# Shaping a minibinder against a bacterial PadR protein

The target is a bacterial transcription regulator PadR N-terminal domain-containing protein.

Target sequence: MDDQLLSTWEEVFKKGLLSFWILLLLNERESYPFEMRDLIECSSQGTISADANSIYRALNRFEKVGLVSSKLTHSASGPDRRYYMLTTEGLCLLGHFIQRNLLVFQQADIVAHMQSVLEKLEKEGD

Starting binder, 79 residues: MSEAQKIFDKYARIAVKYNLTSEELQELLPNTAYELDRLLDKTEDEEEAKDIEEYIELVEYFMDVGGEKFRAFAEKYLQ

The two are predicted to dock like this:
Amino acid sequence: MDDQLLSTWEEVFKKGLLSFWILLLLNERESYPFEMRDLIECSSQGTISADANSIYRALNRFEKVGLVSSKLTHSASGPDRRYYMLTTEGLCLLGHFIQRNLLVFQQADIVAHMQSVLEKLEKEGD
Amino acid sequence: MSEAQKIFDKYARIAVKYNLTSEELQELLPNTAYELDRLLDKTEDEEEAKDIEEYIELVEYFMDVGGEKFRAFAEKYLQ
């Protein structure tokens, strides 16, 4: 099996979800770009590995359109850090994205179809 | 010295002056990009905007390759 085909598909899929993971994290806590990279990788159980530039570029776009805000926070032991936080508009957009795009994967028949694929895969592995 | 260069030089000097960890060095780069982006947002002159964008591209490069390489670059750049 050509692992490159799966990696290519995953790359496209994961790029489309970076905005979701950033906004989901900011719903839980204020954060800065370097911290977000590590927290998103942990929260996604290693499925998302984004670089700092991609996260910063997304945050910059979100701030310009009012989905997040930021403040510069002084650090006594290192460089100042710019913390980002979710706005009410950002929460609304995130909620609509979840409702329109993600809840379908929790439907019982869809879950059953996905489980059937995995069961067939397990039998092939035998 | 352009305003973009003044911003970049400020963070380059921080990178070489203090004994920063690798993580702290990486944190300088989003701060640099933020100031350059705010400068770009208020700039109307096309030639000044291109100058700012060149500095932004340089900072984005270092975000990808890491803060240790930014410090190494800054040491030679400030000589």
């Amino acid at each position: 099996m050509d692992d490159q085909l799966l990696s290519t598909w995953e790359e496209v899929f994961k790029k489309g979800l970076l905005s979701f993971w950033i906004l989901l994290l900011l719903n839980e806590r204020e954060s800065y770009p370097f911290e977000m990279r590590d927290l998103i990788e942990c929260s996604s159980q290693g499925t998302i590995s984004a670089d700092a530039n991609s996260i910063y570029r997304a945050l910059n776009r979100f701030e310009k359109v009012g989905l997040v805000s930021s403040k510069l926070t002084h650090s006594a032991s290192g460089p100042d850090r710019r913390y980002y936080m979710l706005t009410t508009e950002g929460l609304c957009l995130l909620g609509h994205f979840i409702q329109r795009n993600l809840l379908v994967f929790q439907q019982a028949d869809i879950v059953a179809h996905m489980q059937s694929v995995l069961e067939k895969l397990e039998k092939e592995g035998d | 010295m352009s305003e973009a260069q003044k911003i970049f030089d400020k963070y380059a000097r921080i990178a070489v002056k203090y004994n920063l960890t690798s993580e702290e060095l990486q944190e300088l780069l989003p701060n640099t990009a933020y100031e350059l982006d705010r400068l770009l947002d208020k700039t109307e002159d096309e030639e000044e905007a291109k100058d700012i964008e060149e500095y932004i591209e340089l900072v984005e490069y270092f975000m990808d390759v890491g803060g240790e390489k930014f410090r190494a670059f800054a040491e030679k750049y400030l000589q």

Every structure and binding outcome described here comes from computation, and none from experiment.

## The middle of binder helix 2

Binding after N31T/A33K is predicted to be far weaker. In the starting design, binder N31 hydrogen-bonds to the backbone of target D80, while binder A33 rests against target Y56 and hydrogen-bonds to it through the backbone. The mutant cannot be placed reliably on the target. Threonine may miss the backbone bond, or lysine may fit poorly beside the ring, but the two effects cannot be separated. The starting design remains the current lead.

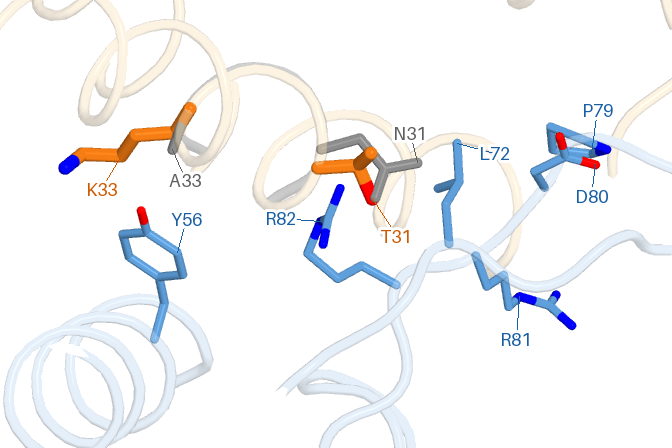
N31T/A33K near target Y56, P79, D80 and R82, with old side chains in gray, new ones in orange and target residues in blue. These views use one predicted model apiece and draw its polar contacts as dashes; a bond that most other predictions lack is treated as absent in the text.

Y34L: a much worse binder, by prediction. Binder Y34 lies against target Y56 and R82, hydrogen-bonds to target E63, and bonds through its backbone to Y56. With leucine, no dependable bound arrangement emerges. Leucine has neither the flat ring nor the hydroxyl, so this single swap suggests that hydrophobic bulk alone is not enough here. The tyrosine stays.

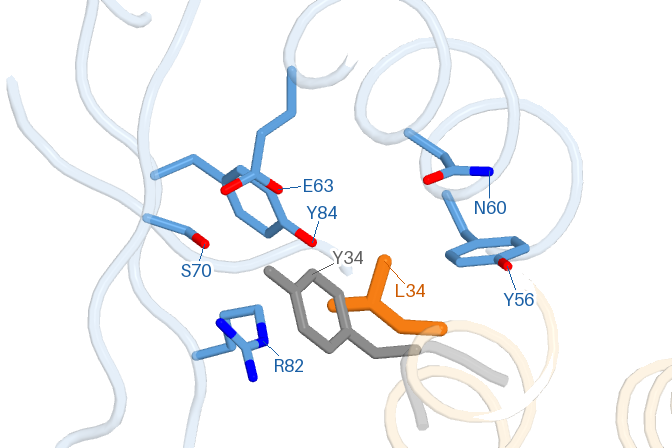
Y34L among target Y56, E63, S70 and R82.

## Binder helix 3 and the target's P79 loop

E44K/D64E makes the binder hold the target about as well as before, as modelled. Binder position 44 sits in a loop and has no lasting contact with the target, whichever charge it carries. On helix 3, binder D64 lies near the negatively charged target D51, and glutamate preserves that pairing of like charges. Neither swap is kept.

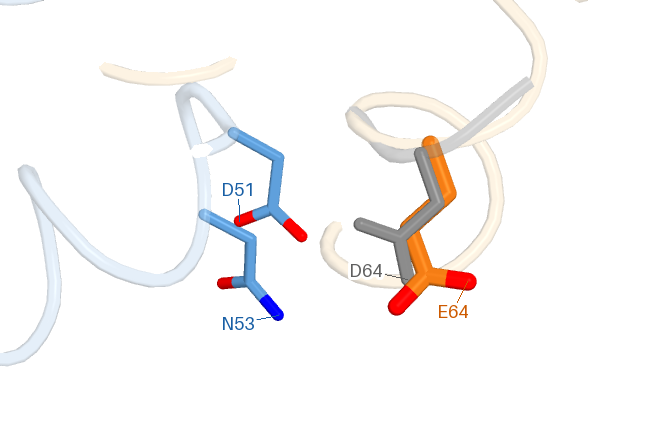
D64E beside target D51 and N53.

L20Y/E24Q in the binder greatly strengthens predicted binding. Binder L20, in a loop, and E24, on helix 2, both touch target P79. The new tyrosine extends over target G78 as well, and the glutamine keeps its P79 contact while adding a hydrogen bond to the backbone of target S77. Farther along, binder D37 gains contact with target N60.

Glycine and proline offer a good surface for an aromatic ring, and glutamine can donate a hydrogen bond where charged glutamate cannot. Either swap could therefore contribute. Both are carried forward in the current lead.

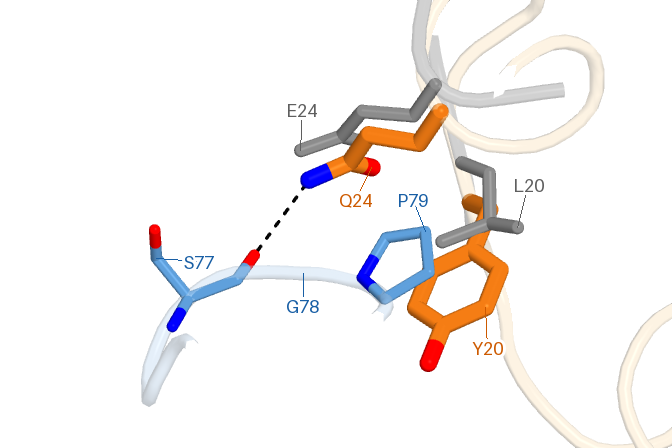
L20Y/E24Q along target S77, G78 and P79.

The prediction is that N31W/D64T sharply weakens binding. The model finds no trustworthy placement for this mutant. Threonine removes the binder's negative charge near target D51, which seems harmless, whereas tryptophan puts a bulky ring in place of the small amide bonded to the target's D80 backbone. Both mutants lacking binder N31 fare badly, which suggests that it matters, although each carries a second swap. The current lead stands.

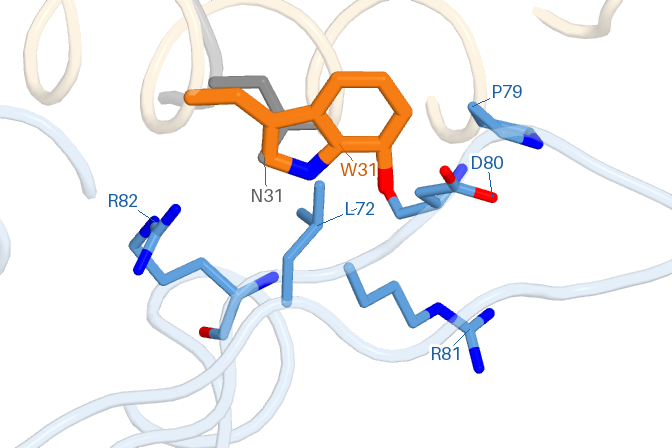
N31W near target L72, P79, D80, R81 and R82.

## Facing the target's helices

Binding after Q26I/E68F is predicted to be about the same. On helix 2, binder position 26 touches target F34 as either glutamine or isoleucine, so making this contact more hydrophobic seems to add little. Binder position 68, on helix 4, forms no consistent contact before or after. Both swaps are set aside.

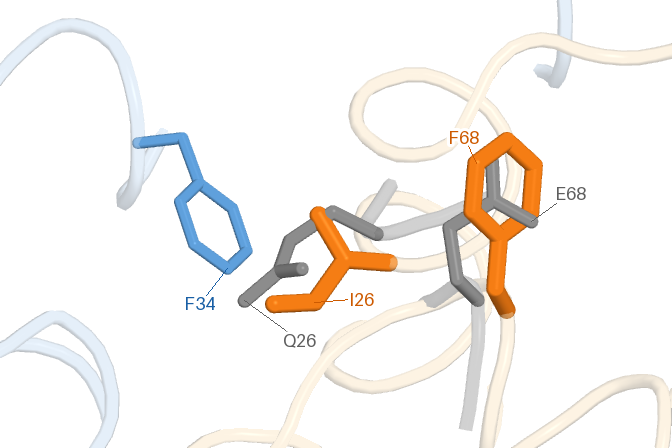
Q26I/E68F, shown with target F34.

Y34Q/E60L: a far poorer binder in the model. In the current lead, binder Y34 hydrogen-bonds to target E63 and S70 and lies against E63 and R82. Glutamine retains the E63 bond, the R82 contact and the backbone bond to target Y56, but loses the S70 bond and the close fit against E63.

On helix 3, binder E60 forms a salt bridge with target R57. Leucine gives that up, though it still touches target N53 and R57 and adds Y56. New salt bridges, from binder R38 to target E63 and from binder E57 to target R57, evidently do not compensate. The missing ring, the missing charge or both may be responsible, and neither swap is kept.

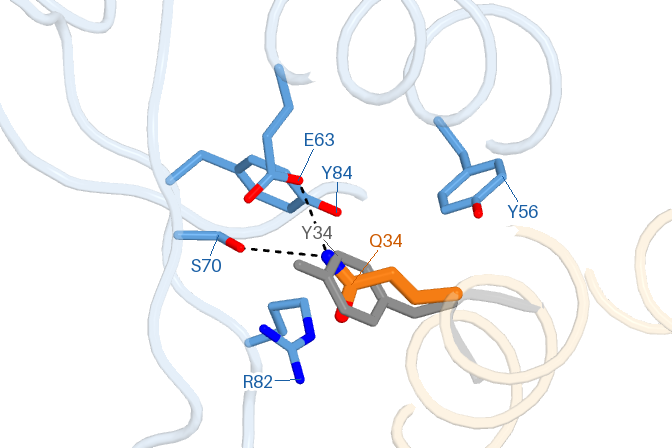
Y34Q with target Y56, E63, S70 and R82.

D41Q/M63V makes the design bind less well, according to the prediction. On helix 2, binder position 41 trades a salt bridge with target K64 for simple contact. On helix 3, binder M63 reaches target N53 and Y56, while the shorter valine reaches only N53. Binder E60 and D64 gain hydrogen bonds to that asparagine, apparently too little to offset the losses. This mutant alone cannot show which swap costs more, and it is dropped.

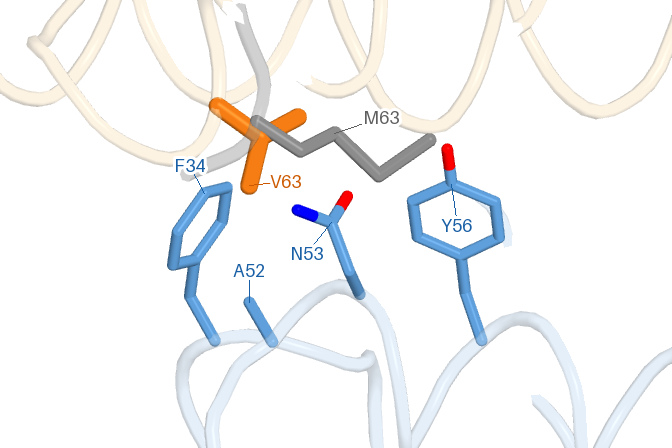
M63V near target F34, A52, N53 and Y56.

## Aromatic side chains near target P79 and R82

Y20F/Q26I in the binder weakens computed binding. Binder F20 still covers target G78 and P79, and binder I26 still meets target F34, so the contacts do not explain the decline. Because Q26I is tolerated alongside E68F, suspicion falls on the lost tyrosine hydroxyl, though the evidence is indirect. The current lead keeps Y20 and Q26.

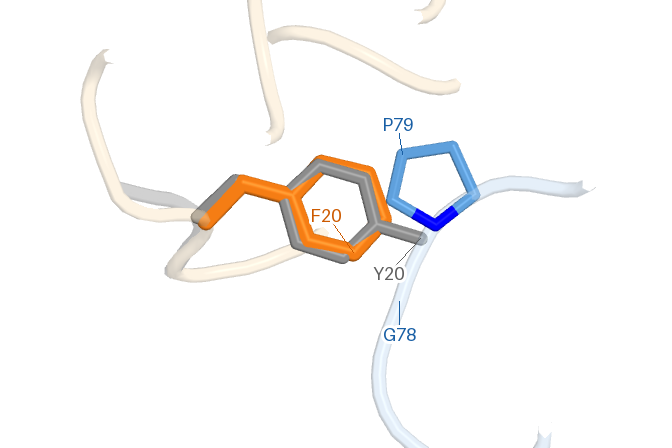
Y20F beside target G78 and P79.

The expectation from the model is that Y34F/D41F weakens binding severely. No reliable complex is obtained. Phenylalanine at binder position 34 keeps the ring but lacks the hydroxyl that bonds to target E63 and S70. At position 41, it removes the charge paired with target K64. The blame cannot be divided, but every mutant that replaces binder Y34 does badly, consistent with a site that needs ring and hydroxyl together. Both swaps are discarded.

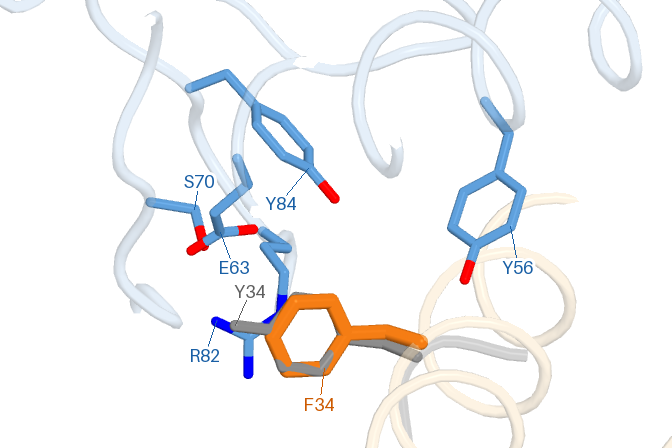
Y34F amid target Y56, E63, S70 and R82.

## Around target Y56

Binding after A33V is predicted to be weaker. Valine on helix 2 still touches target Y56, but the backbone hydrogen bond seen with alanine disappears. Binder D37 also loses its bond to Y56 and its contact with target N60. Binder D37 and R38 gain salt bridges with target K64 and E63, respectively, without making up the difference. Valine branches close to the backbone and may disturb the fit while offering no polar group in return. It is not kept.

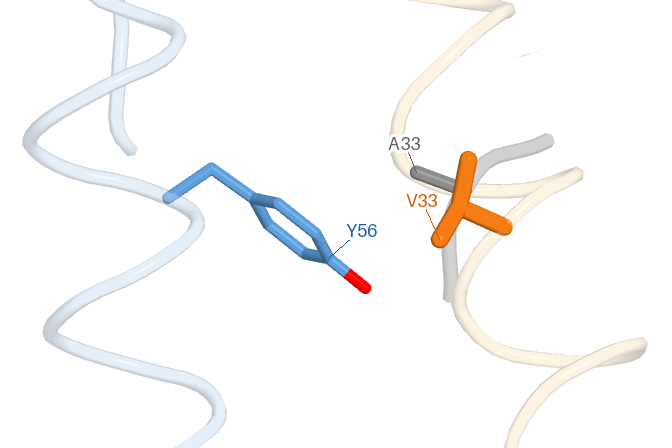
A33V next to target Y56.

A33H: a better binder, as computed. Here too the backbone bond to target Y56 goes, along with binder D37's links to target Y56 and N60. Histidine, however, both lies against Y56 and hydrogen-bonds to it with its side chain. Elsewhere, binder E23 and E27 come against target F34, and E23 forms a salt bridge with target R37.

The comparison with valine suggests that a larger residue helps here if it can supply its own bond to Y56, though the more distant gains may contribute too. H33 joins the current lead.

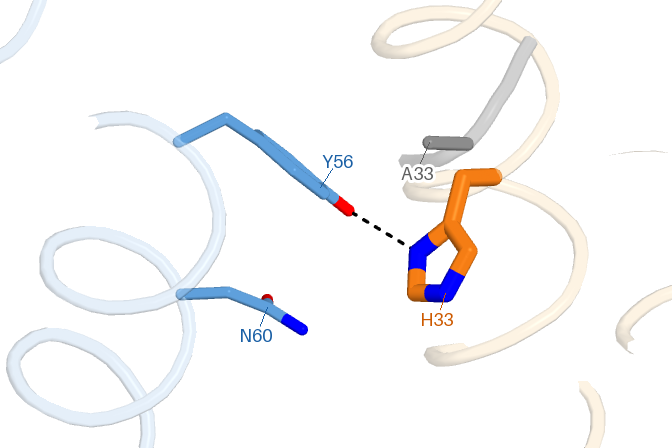
A33H with target Y56 and N60.

M63N makes the binder's modelled hold on the target weaker. Binder M63, on helix 3, touches target N53 and Y56 and bonds to N53 through its backbone. Asparagine bonds to N53 with its side chain and still touches Y56, which looks like a fair local trade. Yet binder H33 and Y34 both lose their hydrogen bonds to Y56, and binder E23 loses its salt bridge with target R37. Methionine's long, flexible chain may help seat the whole binder, and it stays.

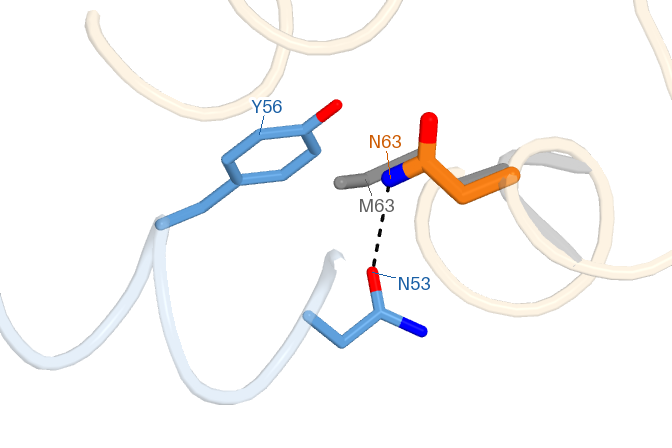
M63N near target N53 and Y56, with the old binder laid onto the new pose.

## Along binder helix 2, from target K64 to F34

D41Q in the binder leaves predicted binding essentially as it is. The salt bridge with target K64 again becomes a simple contact, and binder R38 stops touching that lysine. The bridge therefore seems dispensable. This points to valine as the likelier problem in D41Q/M63V, although that mutant is built on an earlier design. The current lead retains D41.

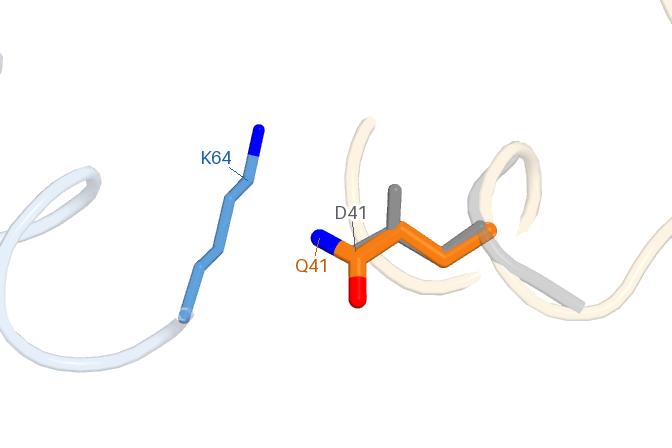
D41Q beside target K64.

The prediction is that P30F/E54G strengthens binding. In the current lead, binder P30 touches only target Y56. Phenylalanine spreads across target P33, F34, A52, N53 and Y56, and binder Q26 gains a hydrogen bond to N53. In exchange, binder E27 and L28 lose contact with target P79, and binder Y34 no longer rests against Y56.

A ring plausibly fills this largely nonpolar patch better, and removing proline may also favor a regular helix. Binder position 54, on helix 3, makes no stable target contact in either form, so P30F is the likelier cause, but it is not tested alone. Both swaps enter the current lead.

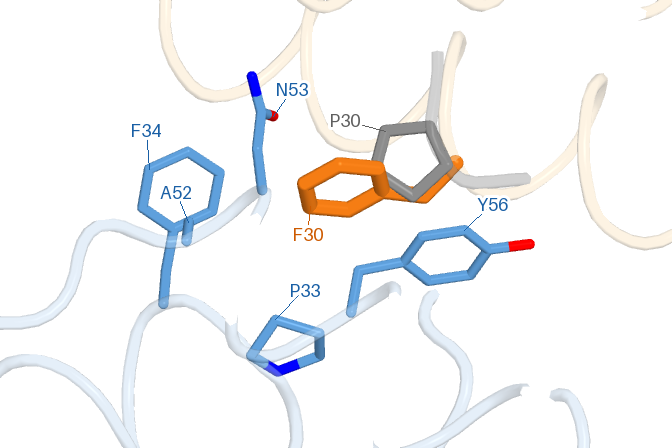
P30F among target P33, F34, A52, N53 and Y56.

Binding after E23V is expected to be about the same. Valine on helix 2 keeps the contact with target F34 but gives up the salt bridge with target R37, while binder L28 regains contact with target P79. Either the bridge contributes little or these changes offset each other. E23 stays.

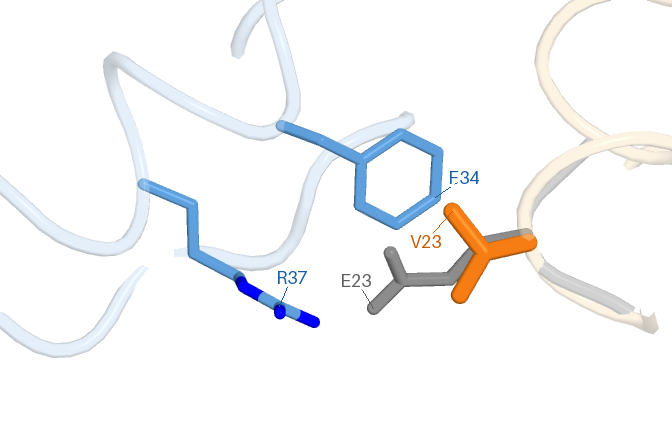
E23V near target F34 and R37.

## The whole interface

The best design carries L20Y/E24Q/P30F/A33H/E54G. It is predicted to bind far better than the starting design, and its interface is modelled with confidence.

Final binder: MSEAQKIFDKYARIAVKYNYTSEQLQELLFNTHYELDRLLDKTEDEEEAKDIEGYIELVEYFMDVGGEKFRAFAEKYLQ

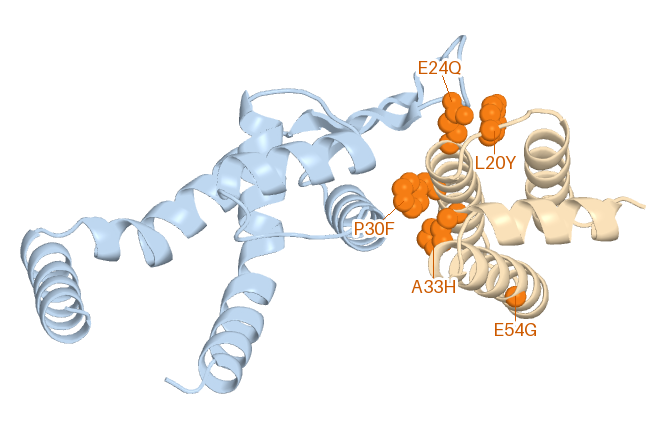
The whole final complex, with the target in pale blue, the binder in pale orange and side chains that differ from the start as orange spheres.

The predictions favor a binder that meets this target mainly through helix 2. At the target's S77 to D80 loop, they favor binder Y20 lying over glycine and proline, with the amides of Q24 and N31 bonding to the target backbone. Around target Y56, they favor a broad aromatic ring at binder position 30, a hydrogen-bonding histidine at 33, and a long, nonpolar methionine at 63. Binder position 34 does best as tyrosine, with its ring against target R82 and its hydroxyl reaching target E63 and S70. The preferences at 33, 34 and 63 have single swaps behind them, while those at 20, 24, 30 and 31 are inferred from pairs.

The salt bridges made by binder E23 and D41 appear individually replaceable, and a more hydrophobic residue at 26 shows no benefit. The predictions argue against replacing binder Y34, shortening M63 or putting valine at 33 and, less certainly, against changing N31 or removing the hydroxyl of Y20.